Student: A tyrosine flanked by two glutamates marks a strand near the end of our target, an antibiotic biosynthesis monooxygenase from Alphaproteobacteria. The target sequence is: MTQKQIQLTGAMICTTERLAEVRAALPEHIRLTRLEPGCLKFDVVERDGGRFEVDELFSDRAAFDAHQARGAASDWARVTAGLPREYEISEV

The binder is a nanobody, numbered sequentially rather than by an antibody scheme, and it starts as: QVQLVESGGGSAQPGGSLRLSCAVSGSIYNVRESGWFRQAPGKQRELVARIERESGTINYADSVKGRFTISRDNGWNTVYLQSNSLKPEDSAVYYCNVKTLLPDLNYKIKYWGQGTQVTVSS

A model of the two together, with the target as the first chain:
């Protein structure tokens, strides 16, 4: 059976007050995510107004779930807690 | 983890009917809207029908109005599309879509299923 890949796209909105901390934490979050088994794409682009646009692709549901679990236990989760997010998650 | 599973697709003759189902599994906090989209080869994904939980608002694409009916169970665990008077133009992959809001975290998340093929013979 062919496994469906998991795509997440969208944005996180960071307030001005938290921008410095989010910017400081982002490179390590990207580095660790790209090292995860099954991470096929993990791109983050900062736009005006503190909008951090994301485009993520994982090889299967297990890889995606493992990513979500690692992220929830990471410094990234602490640094970004409570920031609004608008995501789309799909099988591709 | 939330997963959407579509079923009920398949082949039909013109004028026939199919009932599509979308089962929502996993931990989902608060479904606000469910819907069906479709995509034919070489075309953009288009809305077929949507139903909003709080208002009860239902919208249909003009091309299916009067022929298709969206509904859901009381718990919003399953969303249905009753597709009657099928035409060859209805042939497409049909996708379930669920919109949620996580109030405590300000997360707006849209979930998409993997799709189910509907083929109406010409």
């Amino acid at each position: 059976m062919t496994q469906k890949q998991i795509q997440l796209t969208g944005a996180m909105i960071c307030t001005t007050e938290r921008l410095a901390e989010v910017r400081a934490a982002l490179p390590e979050h990207i580095r660790l995510t790209r090292l995860e088994p099954g991470c096929l794409k993990f791109d983050v682009v900062e736009r005006d107004g503190g909008r951090f646009e994301v485009d993520e692709l994982f090889s299967d549901r297990a890889a995606f779930d493992a990513h979500q679990a690692r992220g929830a236990a990471s410094d990234w989760a602490r640094v970004t807690a409570g920031l609004p997010r608008e995501y789309e998650i799909s099988e591709v | 983890q939330v997963q959407l599973v579509e079923s009920g697709g398949g082949s039909a003759q013109p004028g026939g009917s199919l009932r599509l189902s979308c089962a929502v599994s996993g931990s989902i906090y608060n479904v606000r809207e469910s819907g069906w989209f479709r995509q034919a080869p070489g075309k953009q994904r288009e809305l077929v029908a949507r139903i909003e939980r709080e208002s009860g608002t239902i919208n249909y694409a003009d091309s299916v109005k009067g022929r298709f009916t969206i509904s859901r169970d009381n718990g919003w665990n399953t969303v249905y599309l009753q597709s009657n008077s099928l035409k060859p133009e209805d042939s497409a992959v049909y996708y379930c879509n669920v919109k949620t809001l996580l109030p405590d975290l300000n997360y707006k998340i849209k979930y998409w299923g993997q799709g189910t093929q509907v083929t109406v013979s010409s």

Tutor: Every structure and outcome here is a computed prediction, untested by experiment.

Student: How would you categorise I to Q at position 109, in the binder's CDR3 loop: affinity-enhancing, reducing or neutral?

Tutor: Affinity-reducing, by prediction, so I109 stays. Neither the start nor this mutant can be placed reliably on the target, so contacts cannot say why.

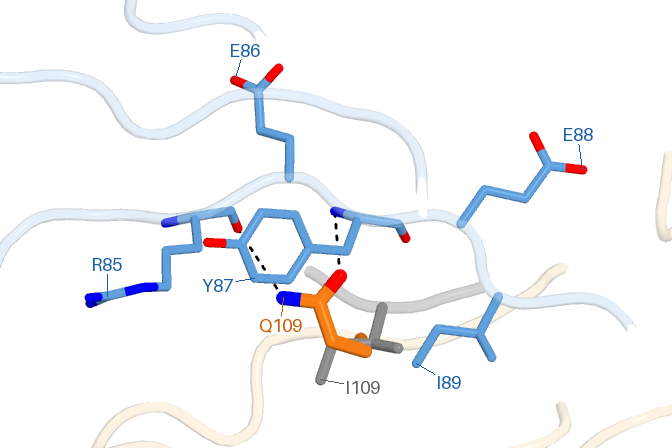
I to Q at position 109, with the old side chain gray, the new one orange and target residues R85 to I89 blue. Only one of the repeated predictions is pictured each time, with dashes for its possible hydrogen bonds; the text counts only contacts that most of the models share.

Student: Is the effect of I to R at position 109 positive, negative or null?

Tutor: Negative for predicted affinity, again without a dependable structure. Both polar replacements lose, which suggests this position prefers a hydrophobic side chain.

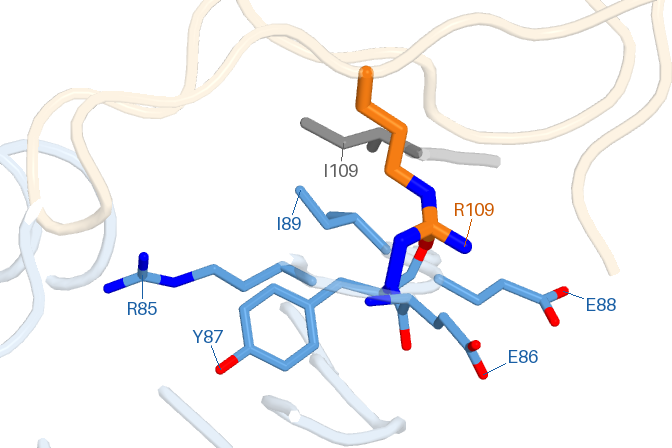
I to R at position 109, with target residues R85 to I89.

Student: Is the mutant with K to R at position 110 predicted to be the better binder?

Tutor: Yes, predicted better, and it becomes the best design so far. A credible complex appears, with the backbone of R110 hydrogen-bonded to those of target Y87 and I89, as between paired strands. Lysine has the same backbone and charge, so these bonds don't explain the preference for arginine.

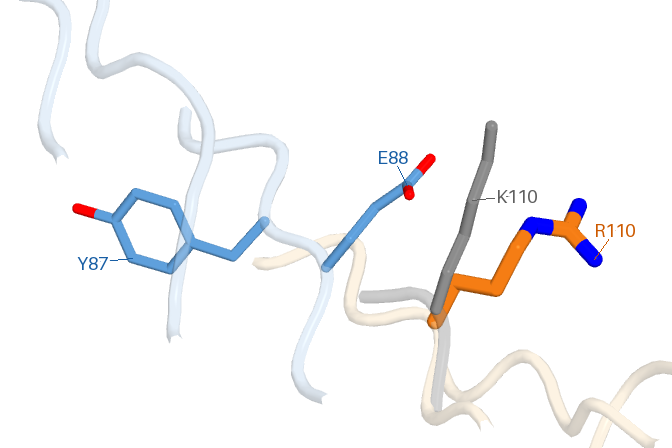
K to R at position 110, with target Y87 and E88.

Student: Would Y to W at position 107 outcompete that design?

Tutor: Plausibly it would, by prediction, and we keep it. Y107 hydrogen-bonds to target R85 and rests against it, while W107 keeps only the packing. The broader ring may cover the arginine well enough to outweigh the lost bond.

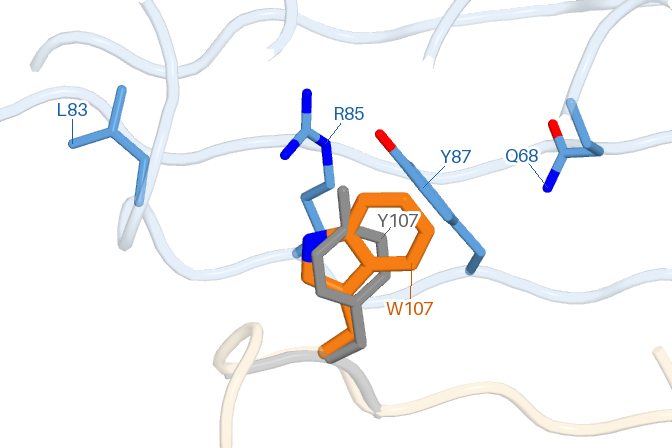
Y to W at position 107, with target Q68, L83, R85 and Y87.

Student: I'm curious whether L to V at position 105, with R to F at position 110, holds the target more firmly.

Tutor: No, far less firmly in the prediction. Beforehand, L105 grazes target G82 and L83 while R110 pairs with the strand; afterwards, no reliable arrangement remains. Neither swap can be blamed alone.

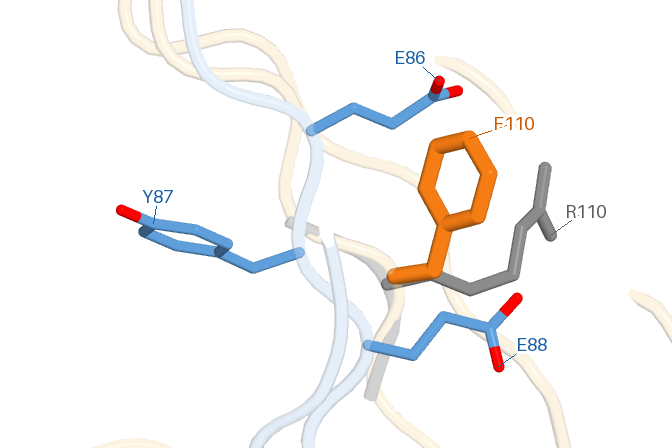
R to F at position 110, with target E86, Y87 and E88.

Student: How would you categorise Y to G at position 111?

Tutor: Strongly affinity-reducing, as modelled. Y111 lies against target I89, and with glycine the binder's placement becomes uncertain. Removing the ring probably costs a hydrophobic contact and loosens the backbone.

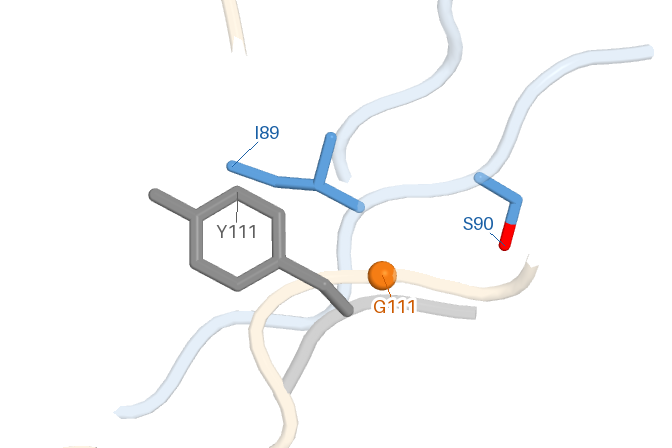
Y to G at position 111, laid onto the earlier design's pose, with target I89 and S90.

Student: Is R to Q at position 110 positive, negative or null?

Tutor: Strongly negative for predicted affinity. Q110 keeps the backbone pairing and adds a hydrogen bond and packing with target E88, while binder W107 gains contact with target Y87. Those gains don't explain the loss, though giving up a positive charge near the target's glutamates might contribute.

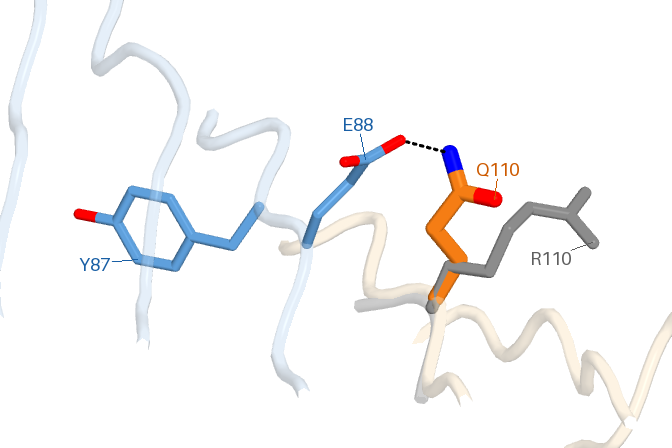
R to Q at position 110, with target Y87 and E88.

Student: Does R to H at position 110 give the better binder?

Tutor: No, predicted far worse, so R110 stays. The pairing with target Y87 and I89 gives way to an uncertain placement. Histidine, shorter and mostly neutral, seems a poor substitute for arginine.

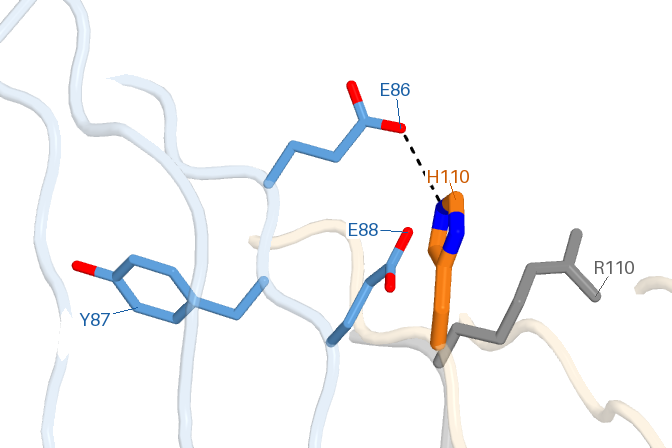
R to H at position 110, with target E86, Y87 and E88.

Student: Take T to I at position 57 in CDR2, P to R at position 103 and L to R at position 105. Would that outcompete the best design so far?

Tutor: Yes, it is expected to, and all three carry forward. Positions 57 and 103 have no lasting target contact before or after, and R105 brushes target G82 and L83 as leucine does. Binder N106 even loses its hydrogen bond to G82, so contacts leave this gain unexplained.

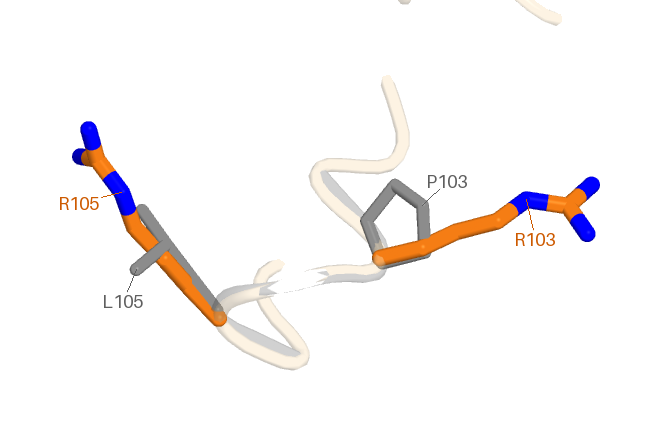
L to R at position 105 and P to R at position 103, with no target residue close enough to draw.

Student: I wonder whether K to L at position 99, with T to V at position 100, leaves the target bound more firmly.

Tutor: Yes, more firmly as modelled, and both are kept. Neither position holds the target in either version, but binder N106 regains its bond to target G82, while binder Q114 loses contact with target K4. The pair may help indirectly by shaping CDR3.

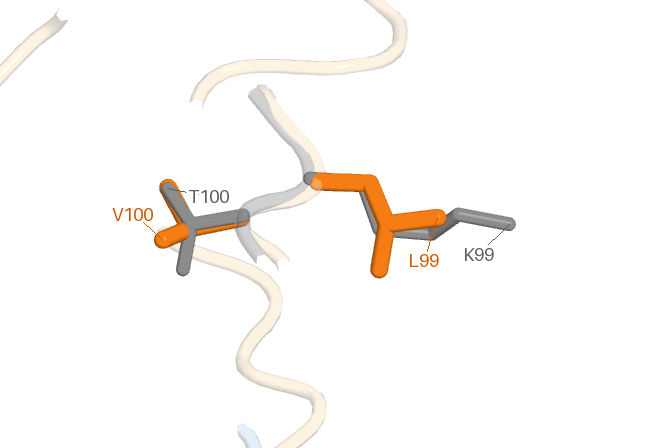
K to L at position 99 and T to V at position 100, with no target residue near enough to show.

Student: Which category fits W to E at position 107?

Tutor: Affinity-reducing, by prediction. E107 still leans on target R85, and binder Q114 touches target K4 again. Opposite charges might look attractive, but this arginine appears to favor a broad aromatic face.

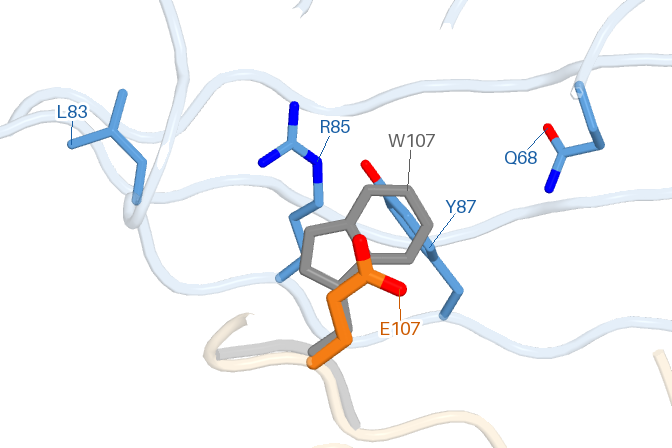
W to E at position 107, with target Q68, L83, R85 and Y87.

Student: What is the combined effect of R to H at position 105, R to V at position 110 and Y to T at position 111?

Tutor: Strongly negative for computed affinity. The binder sits differently: position 110 leaves target Y87 and I89 to pair with the backbone of E46 and rest on R47. Positions 105 and 111 lose their contacts, and no single swap can be held responsible.

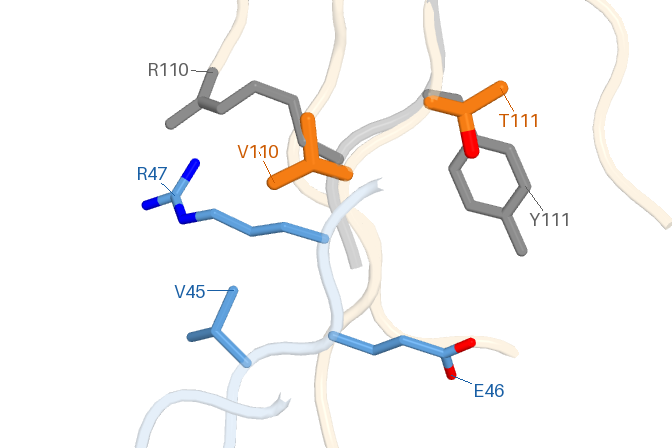
R to V at position 110 and Y to T at position 111, with the old binder laid onto the new pose beside target V45, E46 and R47.

Student: Does R to N at position 105 make a better binder?

Tutor: No, predicted worse. The light touch on target G82 and L83 disappears, perhaps because asparagine lacks the reach or nonpolar surface to maintain it.

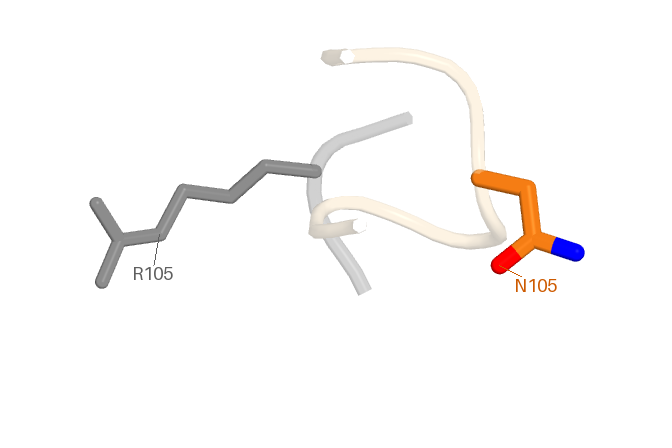
R to N at position 105, with the old binder laid onto the new pose and no target residue close enough to draw.

Student: Would R to Y at position 105, R to K at position 110 and Y to V at position 111 together outcompete the best design so far?

Tutor: No, that mutant is expected to lose. K110 preserves the backbone pairing and meets target E88, but Y105 makes no stable contact and V111 only skims target I89. Binder K108 also comes off target E86, so thinner packing overall may be the cause.

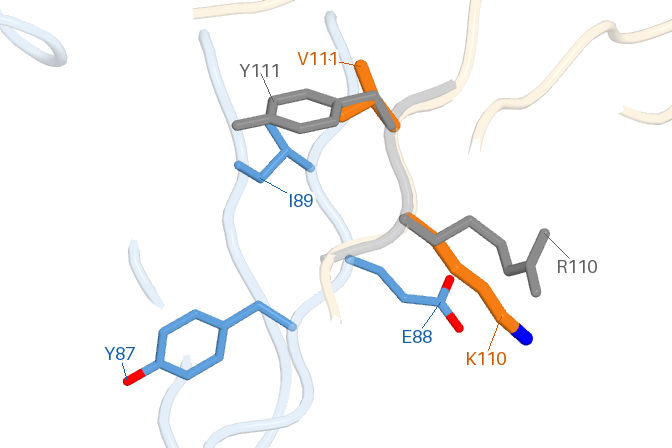
R to K at position 110 and Y to V at position 111, with target Y87, E88 and I89.

Student: I'd like to know whether L to V at position 101, with R to L at position 105, holds the target more firmly.

Tutor: No, about as firmly in the prediction, so neither is adopted. Position 101 still has no persistent contact, L105 grazes target G82 and L83 as arginine does, and binder W107 adds contact with target Y87. A charge at 105 seems dispensable, at least in this combination.

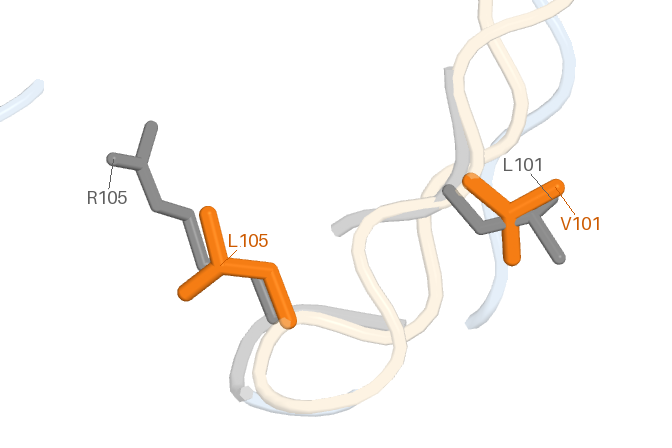
R to L at position 105 and L to V at position 101, with no target residue near enough to show.

Student: How would you categorise N to D at position 106?

Tutor: Strongly affinity-reducing, as computed. D106 retains the packing on target P84 and the backbone bond with R85, but loses the hydrogen bond to the backbone of G82. Asparagine's amide can donate to a carbonyl, which aspartate cannot. An earlier mutant improves despite losing that bond, so the new negative charge probably matters too.

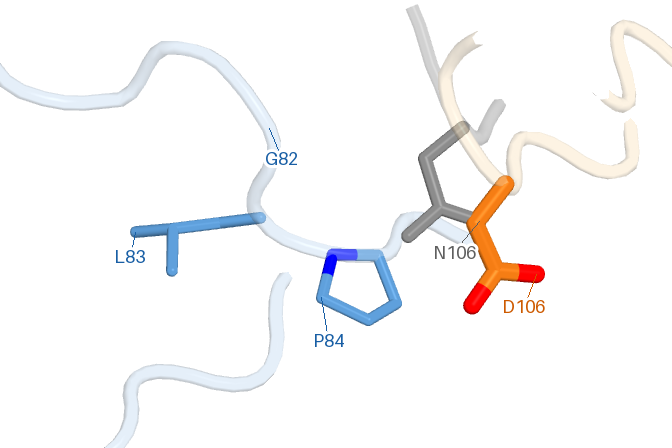
N to D at position 106, with target G82, L83 and P84.

Student: Is R to K at position 105, together with N to D at position 106, positive, negative or null?

Tutor: Strongly negative for predicted affinity. K105 slips away from target G82 and L83, and D106 keeps only its backbone bond with R85. The aspartate is costly by itself, so it could account for much of this.

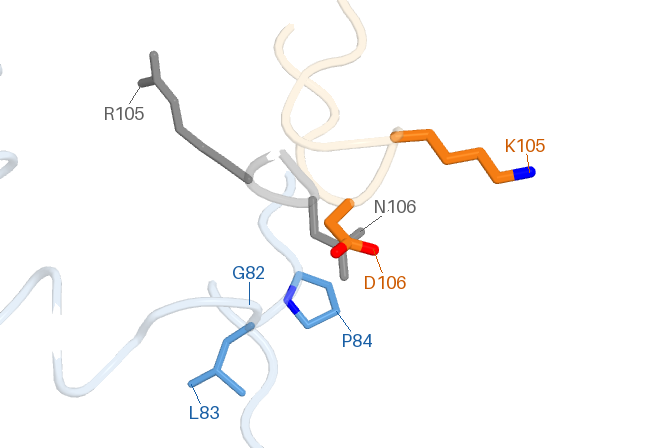
N to D at position 106 and R to K at position 105, with target G82, L83 and P84.

Student: Which design is best overall?

Tutor: The one carrying I57, L99, V100, R103, R105, W107 and R110. It has a confidently modelled interface and is predicted to bind far better than the start: QVQLVESGGGSAQPGGSLRLSCAVSGSIYNVRESGWFRQAPGKQRELVARIERESGIINYADSVKGRFTISRDNGWNTVYLQSNSLKPEDSAVYYCNVLVLLRDRNWKIRYWGQGTQVTVSS

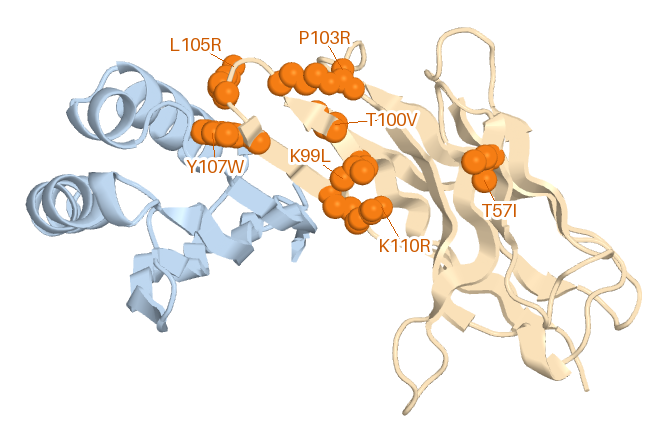
The whole final complex, with the target pale blue, the binder pale orange and side chains that differ from the start as orange spheres.

Student: So what does this target want from a binder?

Tutor: The predictions favor a binder that pairs backbone to backbone with target R85, Y87 and I89, through N106, K108, R110 and framework W112. W112 also hydrogen-bonds to target E88 and rests on S90, while binder K108 lies against target E86 and binder Q3 meets target R61.

For side chains, they favor asparagine at 106 to bond with target G82, tryptophan at 107 against R85, hydrophobic isoleucine at 109 against Y87 and I89, and tyrosine at 111 over I89. Arginine is preferred at 110, although its contacts run through the backbone, and arginine or leucine appears acceptable at 105. They disfavor acidic residues at 106 or 107, polar ones at 109, small ones at 111 and every replacement tried for R110.